# Shaping a nanobody against a DUF2511 protein

The starting design is a 123-residue nanobody (VHH) that rests all three CDR loops and part of its framework against a DUF2511 domain-containing protein from Gammaproteobacteria. Every structure and outcome here comes from computation, with no measured affinity behind it.

Target sequence: MKKWAWLLLACGISQSVLAAPPVTVSRHEMGKDVWAFSREEVMLSCGKEGALFAINPGTLAQYPLNEIGTQQMNNKQVNASPIAVIVDKRRSQHDVQRFMDLLIARAQTLCE

Starting nanobody: QVQLVESGGGLAQAGGSLRLSCAASGRTFNIAIMAWFRQPPGKEREFVAAGNVFSDTTYYADSVKGRFTISRDNAKNTVYLQMNSLKPEDTAVYYCAAKVWGYSSDDSNNVYWGQGTQVTVSS

Backbone model:
Amino acid sequence: MKKWAWLLLACGISQSVLAAPPVTVSRHEMGKDVWAFSREEVMLSCGKEGALFAINPGTLAQYPLNEIGTQQMNNKQVNASPIAVIVDKRRSQHDVQRFMDLLIARAQTLCE
Amino acid sequence: QVQLVESGGGLAQAGGSLRLSCAASGRTFNIAIMAWFRQPPGKEREFVAAGNVFSDTTYYADSVKGRFTISRDNAKNTVYLQMNSLKPEDTAVYYCAAKVWGYSSDDSNNVYWGQGTQVTVSS
């Protein structure tokens, strides 16, 4: 085990793989009863350290979906606005949380 | 850093056509969206069209839908805006924009802008 410890250190960072490219999700695709954004569609991304974002392609603004992304926004590491800005205010808190859980699960697949 | 250079602007007659080009250079590998915005005289900059770099998905403002077409040449890192059936209200400075994805920190600016190209449509 100790004879190969130095090889493991080198191999641990030898594969710098970018997250999968951003994907579009829409109200039409996910269904109007599930969709809780005020926009008809967004793009999803996985960034540095597993930060997840929704992106409005019509403004190029981005919004964090998870705590990592929120901390990057708050620390000014990225230029983003709070997710509440694009949440449909007519939706109940329960419906918004259900939607956000589904959206985060979808975005998380981009980090793989 | 990403640099964007627009070209193809100029004077057109109502009903005519123009084709704008935007060449991207620099760290282009993580561009996710290429877009066109415009600023009419005395008005705020407004969205025109956008394309997802990784798919054929495109987006258009209602005011240009059916008249303008965004397209892309990945080999040249260039996006185009074909503007047909031009109207005097299309007169504006047209800006190319690039949205990069997922990066943190030293680039607090997730959107890069070109310098703009003037389009003038006479009646």

Residues are numbered sequentially along each chain, without an antibody numbering scheme. The target's Leu60 is surrounded by the binder's Ile33, Ala35, Phe37, Lys99 and Val111. Target Pro22 meets binder Ala32, Phe54 and Trp101, while the binder's Asn52 and Tyr59 cover a patch formed by target Thr24, Glu41, Met43 and Pro57.

Each variant is built on, and compared with, the best design so far, called the reference.

## The base of CDR3 and the neighbouring loops

Problem: What does Ala97→Trp do at the base of the binder's CDR3?

Solution: It ranks far worse than the starting design. Ala97 only grazes target Leu60, and with tryptophan the binder cannot be placed reliably. There may be too little room for so large a ring.

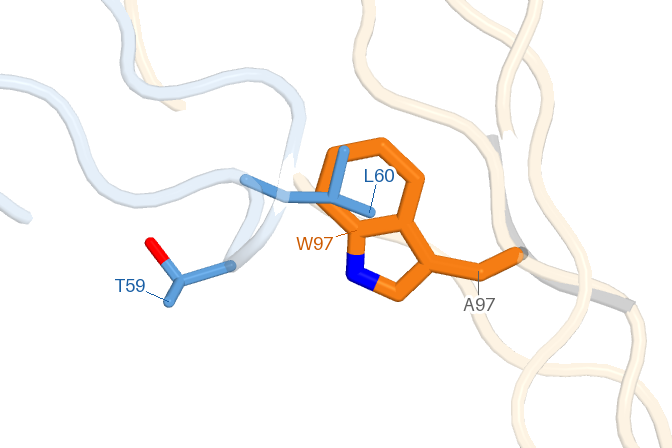
Ala97→Trp is overlaid on the reference pose, with the old side chain gray, the new one orange, and target Thr59 and Leu60 blue. These views use one predicted model apiece and draw its polar contacts as dashes; only those that persist from model to model count as bonds in the text.

Problem: How does Tyr59→Trp in CDR2 fare?

Solution: It outperforms the start in silico by a wide margin and becomes the reference. Tyrosine hydrogen-bonds to target Thr24 and lies against Glu41 and Pro57. Tryptophan instead bonds to Glu41 and covers Met43 and Pro57. Its indole plausibly suits this mixed patch by offering an NH to the carboxylate and a broad face to the nonpolar side chains.

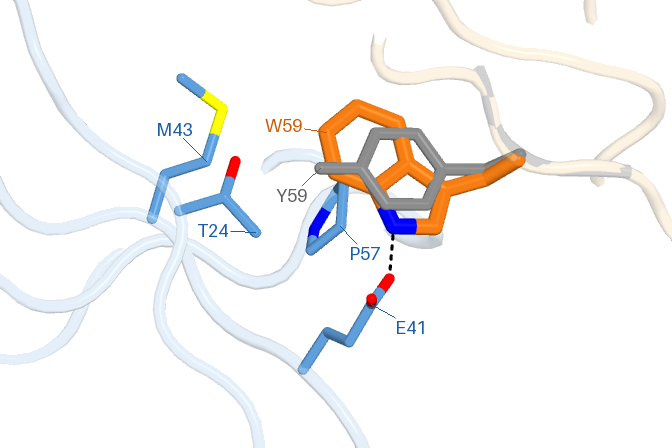
Tyr59→Trp is shown beside target Thr24, Glu41, Met43 and Pro57.

Problem: What follows from combining Phe54→Asp in CDR2 with Lys99→Ala and Tyr103→Trp in CDR3?

Solution: The set is predicted to be highly damaging, and its pose is uncertain. In the reference, Phe54 covers target Pro21 and Pro22, and Tyr103 hydrogen-bonds to the backbone of target Val17. Lys99 touches target Ile55 and bonds to Gln62 and the Leu60 backbone. Much is put at risk at once, so no single edit can be blamed.

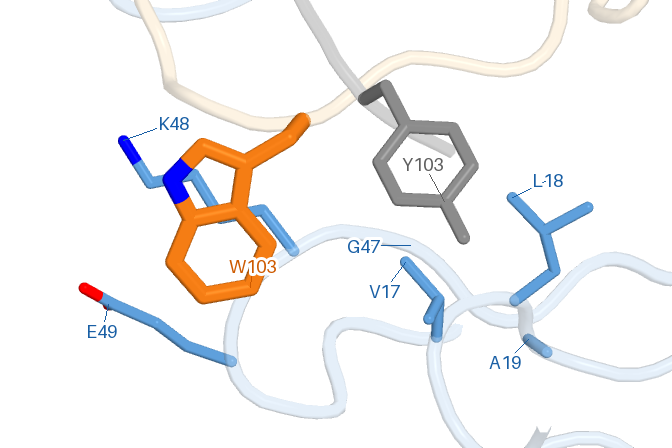
Tyr103→Trp is overlaid on the reference pose near target Val17, Ala19 and Lys48.

Problem: Where does Lys99→Tyr in CDR3 rank?

Solution: It ranks better and is carried forward. Tyrosine keeps lysine's contacts with target Ile55 and Gln62, including the Gln62 hydrogen bond, but gives up those with Leu60. A rigid ring with a polar tip may fit this site better than a flexible, charged chain.

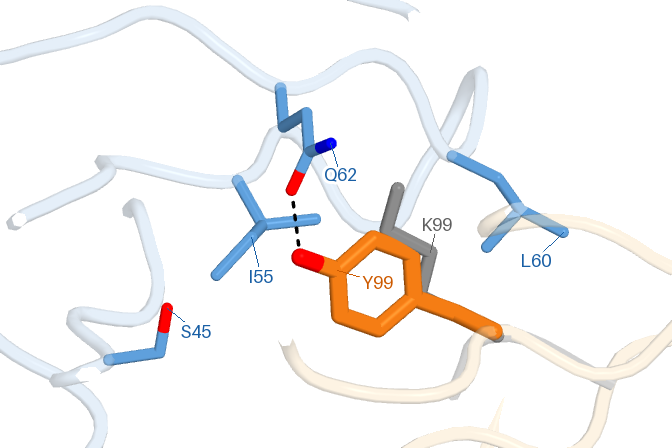
Lys99→Tyr is shown with target Ser45, Ile55, Leu60 and Gln62.

Problem: What about Phe29→Leu and Ala32→Leu in CDR1, together with Ser105→Ala in CDR3?

Solution: Predicted affinity is much lower, and no dependable pose emerges. Of the original residues, only Ala32 touches the target steadily, at Pro22. Crowding by leucine there is one possibility, but the variant does not separate the three edits.

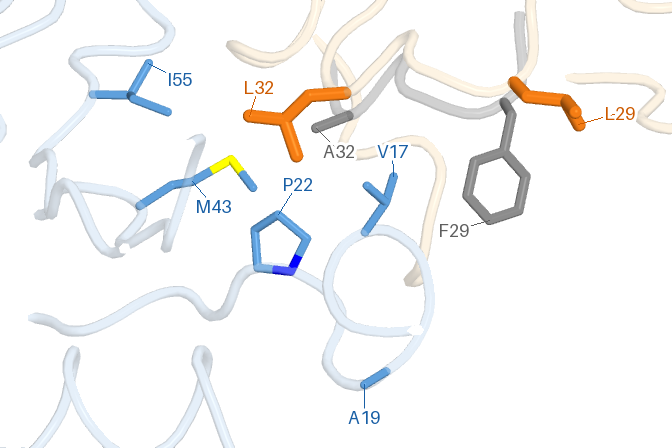
Ala32→Leu and Phe29→Leu are shown with target Val17, Ala19, Pro22, Met43 and Ile55.

## CDR2 and the patch around target Glu41 and Met43

Problem: How does the design respond to Ala50→Tyr in CDR2?

Solution: It underperforms badly in silico. Where alanine just brushes target Pro57, tyrosine rests on it and hydrogen-bonds to Glu41, and binder Tyr103 also reaches target Lys48. However, binder Trp59 loses its bond to target Glu41 and its contact with Met43, and binder Phe54 leaves target Pro22. The new ring appears to displace more valuable interactions.

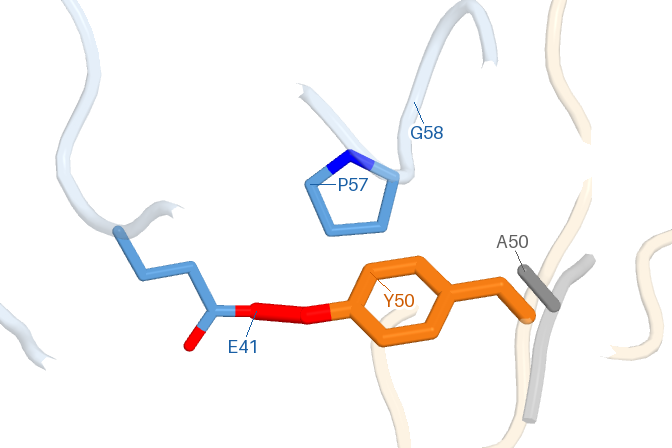
Ala50→Tyr is shown beside target Glu41, Pro57 and Gly58.

Problem: What is the effect of Asn52→Ile in the same loop?

Solution: The edit is predicted to be strongly deleterious. Both side chains touch target Met43, and binder Trp59 and Tyr103 even gain packing against target Glu41 and Lys48, respectively. These contacts do not explain the drop.

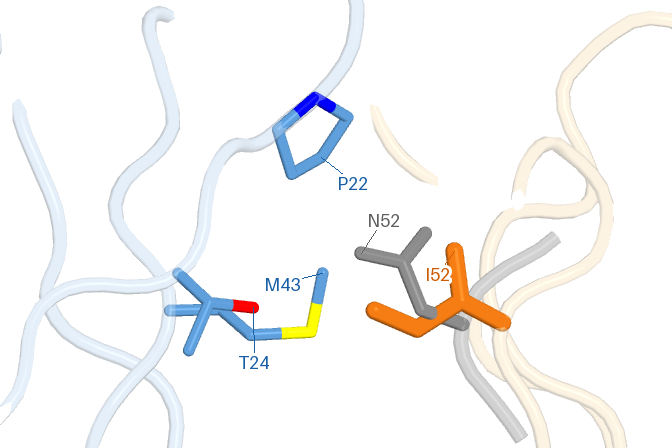
Asn52→Ile is shown with target Pro22, Thr24 and Met43.

Problem: How does Trp59→Phe in CDR2 compare with the reference?

Solution: It ranks worse. Phenylalanine lies against target Thr24, Glu41, Met43 and Pro57, while binder Phe37 and Thr57 pick up target Gly58 and Thr24, respectively. But this ring cannot hydrogen-bond to Glu41, and the added packing seems not to compensate.

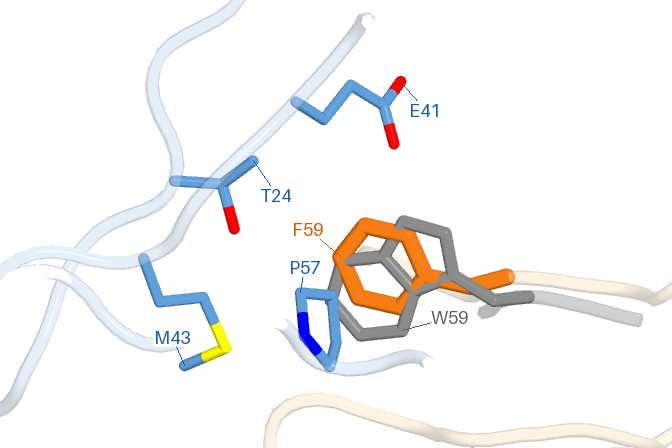
Trp59→Phe is shown among target Thr24, Glu41, Met43 and Pro57.

Problem: What happens with Phe54→Tyr and Trp59→Tyr in CDR2, plus Ser108→Asp in CDR3?

Solution: Predicted affinity falls sharply. Tyr54 keeps target Pro21 and Pro22 and adds Met43. Tyr59 retains the bond to target Glu41 and the Pro57 contact but trades Met43 for Gly58. Asp108, like serine, only skims target Gln77 and Val78. Losing tryptophan probably contributes, given the earlier comparison with tyrosine, though the other edits may matter too.

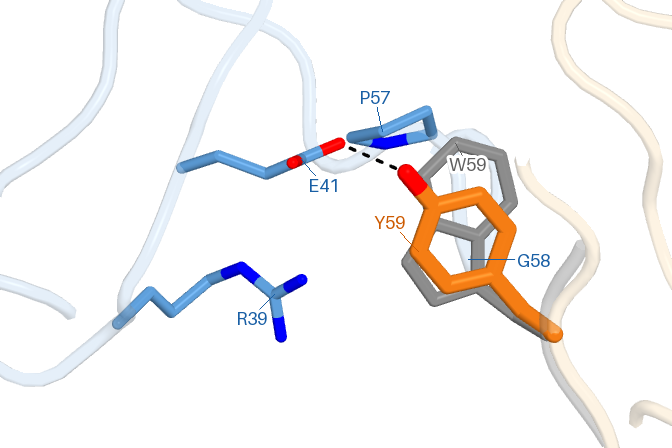
Trp59→Tyr is shown near target Arg39, Glu41, Pro57 and Gly58, with the reference binder laid onto the variant's pose.

## CDR3 and the aromatic contacts

Problem: What comes of Phe29→Trp in CDR1 with Gly102→Ile and Asn110→Val in CDR3?

Solution: The combination is predicted to be advantageous, and all three edits enter the reference. Position 29 still has no steady contact, Ile102 loses glycine's light touch on target Gly47 and Lys48, and Val110 only grazes target Gln62, where asparagine sat firmly. Meanwhile, binder Tyr103 gains packing against target Lys48 and Phe53 and a hydrogen bond to the Lys48 backbone. The edits may act indirectly by reshaping the loop, and none can be credited alone.

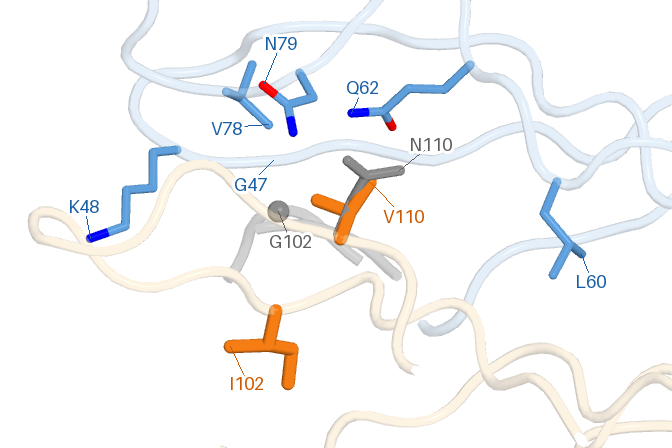
Asn110→Val and Gly102→Ile are shown with target Gly47, Lys48, Gln62, Val78 and Asn79.

Problem: How does Tyr99→Phe in CDR3 fare?

Solution: It ranks far below the reference. The ring still meets target Ile55 and Gln62 and adds Leu60, but the Gln62 hydrogen bond disappears with the hydroxyl. Binder Tyr103 loses target Phe53 and its Lys48 backbone bond, and binder Ser108 loses a bond to target Asn79. The hydroxyl may help anchor the loop.

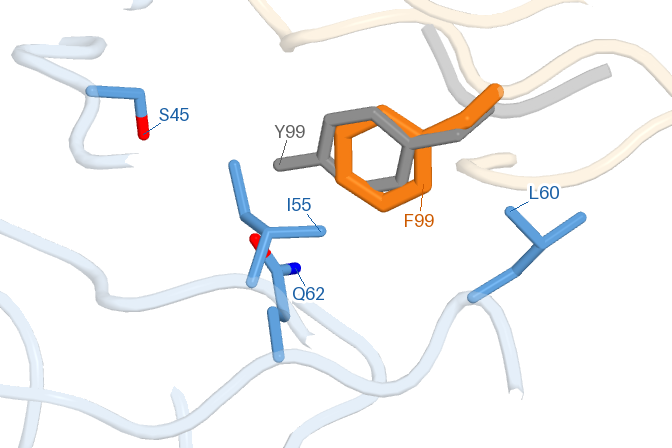
Tyr99→Phe is shown beside target Ser45, Ile55, Leu60 and Gln62.

Problem: What does Trp59→Tyr in CDR2 do on its own?

Solution: The reversal is predicted to be very damaging. Tryptophan bonds to target Glu41 and spans Glu41, Met43 and Pro57, whereas the tyrosine variant has no trustworthy pose. This supports the idea that the larger indole fits the patch better.

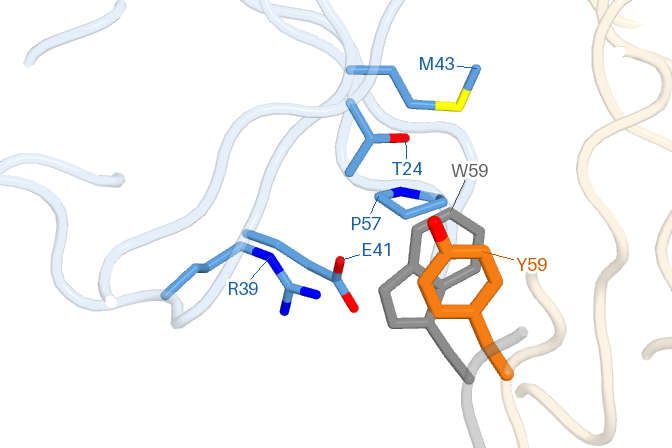
Trp59→Tyr is shown with target Thr24, Arg39, Glu41, Met43 and Pro57.

Problem: What is the result of Tyr99→Gly in CDR3?

Solution: The variant greatly underperforms in silico, and its placement is unresolved. Glycine has no side chain to cover target Ile55 or bond to Gln62, and it may also loosen the loop.

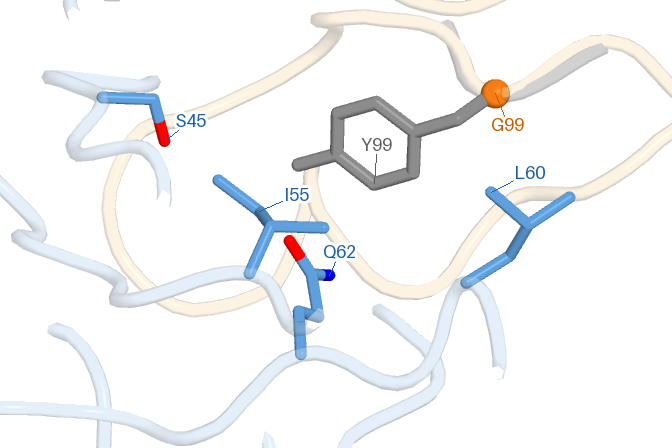
Tyr99→Gly is overlaid on the reference pose beside target Ile55, Leu60 and Gln62.

Problem: Where does Ser105→Phe, midway along CDR3, rank?

Solution: It ranks far worse. Serine makes only glancing contact with target Lys48, and the variant yields no reliable pose to inspect. A bulky nonpolar ring might disturb the loop's shape.

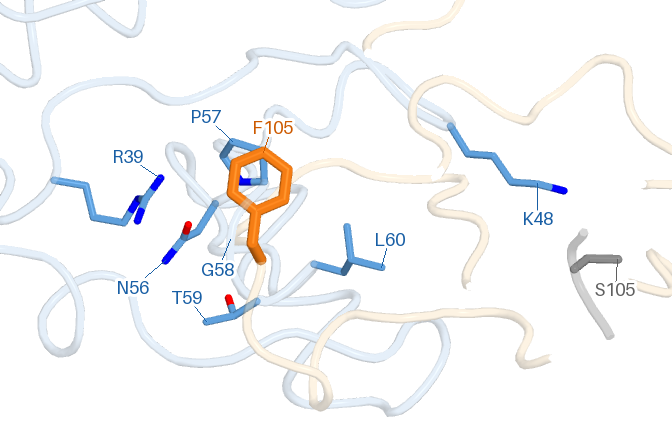
Ser105→Phe is overlaid on the reference pose with target Arg39, Lys48 and Asn56 through Leu60.

Problem: How does Tyr99→His in CDR3 compare?

Solution: It is predicted to be neutral, so tyrosine stays. Histidine keeps target Ile55 and Gln62, adds Leu60, and hydrogen-bonds to the Leu60 backbone instead of Gln62. Alongside the results for lysine, phenylalanine and glycine, this suggests that the site favors a ring that can also form a hydrogen bond.

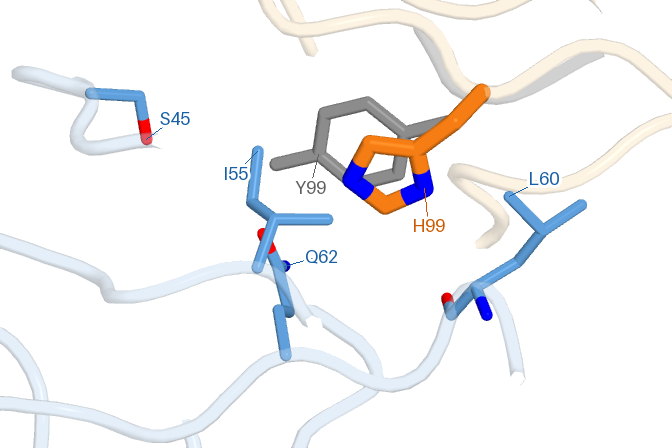
Tyr99→His is shown among target Ser45, Ile55, Leu60 and Gln62.

Problem: What does Ser104→Asp do in CDR3?

Solution: Predicted affinity is about the same, and the edit is not kept. Aspartate, like serine, scarcely reaches target Lys48, despite their opposite charges. Binder Tyr103 loses target Gly47, Phe53 and its Lys48 backbone bond at no evident cost, so those contacts may be dispensable.

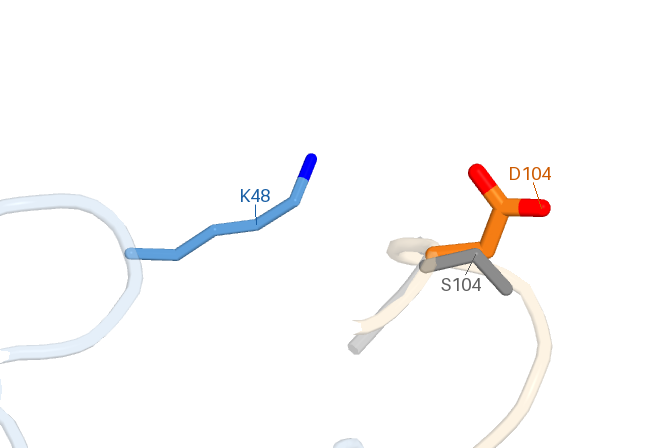
Ser104→Asp is shown beside target Lys48.

## Small side chains and the rim of the interface

Problem: What follows from Ala32→Ser, Ala50→Ser and Tyr99→Glu, one in each CDR?

Solution: Together they are predicted to be severely deleterious, leaving the pose in doubt. The serines add polarity where alanines meet target Pro22 and Pro57, and glutamate replaces the ring on target Ile55 and Gln62 with a charge. Any of these could contribute.

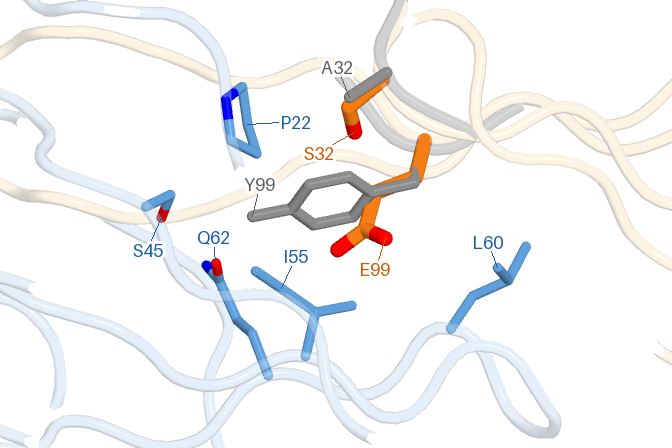
Tyr99→Glu and Ala32→Ser are overlaid on the reference pose near target Pro22, Ile55, Leu60 and Gln62.

Problem: How does the design respond to Ala35→Leu in CDR1?

Solution: It ranks much worse and cannot be positioned with confidence. Alanine already sits against target Leu60, so leucine probably overfills the space.

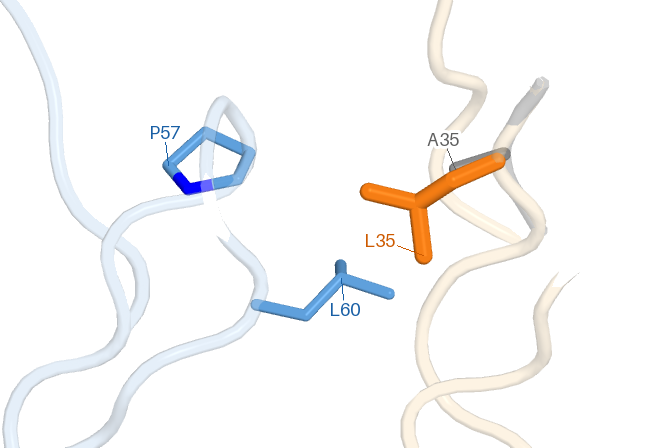
Ala35→Leu is overlaid on the reference pose beside target Pro57 and Leu60.

Problem: What is the effect of Asn109→Tyr in CDR3?

Solution: Predicted affinity is far lower, with no dependable pose. Asparagine only brushes target Asn79, a contact too slight to explain the loss.

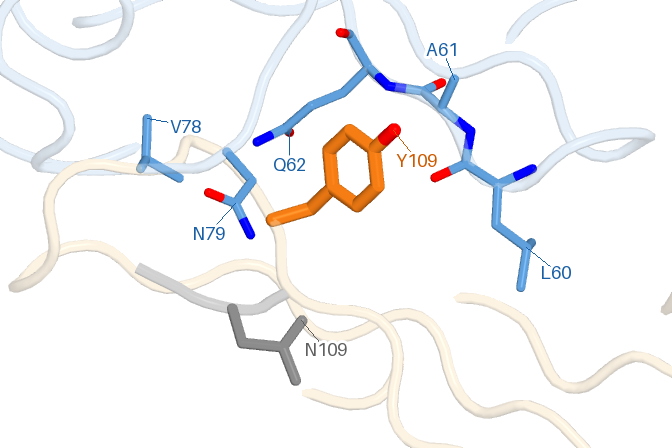
Asn109→Tyr is overlaid on the reference pose near target Leu60, Gln62, Val78 and Asn79.

## The whole interface

The best design carries Phe29→Trp, Tyr59→Trp, Lys99→Tyr, Gly102→Ile and Asn110→Val. It ranks far better than the start, and its interface is predicted with confidence.

Final nanobody: QVQLVESGGGLAQAGGSLRLSCAASGRTWNIAIMAWFRQPPGKEREFVAAGNVFSDTTWYADSVKGRFTISRDNAKNTVYLQMNSLKPEDTAVYYCAAYVWIYSSDDSNVVYWGQGTQVTVSS

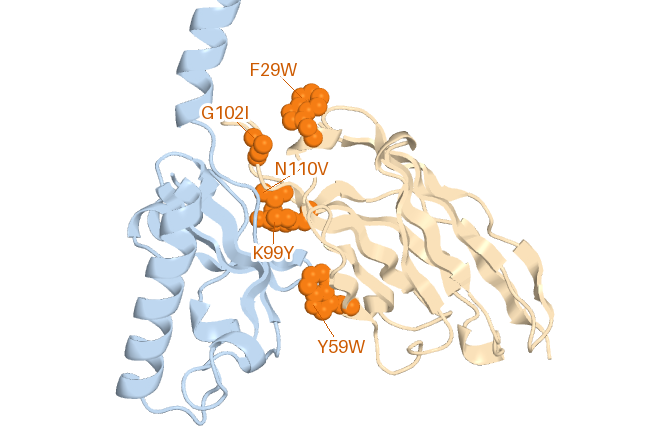
The final complex shows the target in pale blue and the binder in pale orange, with side chains that differ from the start as orange spheres.

The predictions favor two binder rings that both pack and hydrogen-bond. At position 59, tryptophan is preferred, covering target Met43 and Pro57 while bonding to Glu41. At 99, tyrosine or histidine lies against target Ile55 and Gln62, bonding to Gln62 or the Leu60 backbone, respectively.

Around these, the modelled binder keeps nonpolar Ile33, Ala35, Phe37 and Val111 on target Leu60, and aromatic Phe54 and Trp101 on target Pro21 and Pro22. Binder Asn52 hydrogen-bonds to target Thr24, Tyr103 to target Gln72 and the Lys48 backbone, and Ser108 to target Asn79. The binder's Trp29, Ile102 and Val110 are favored as a group, despite little direct contact.

The predictions argue against bulky replacements for binder Ala35, Ala50, Ala97, Ser105 and Asn109, against isoleucine at 52, and against removing the hydrogen-bonding group at 59 or 99. Extra contacts alone are a poor guide, since several variants gain them and still rank lower.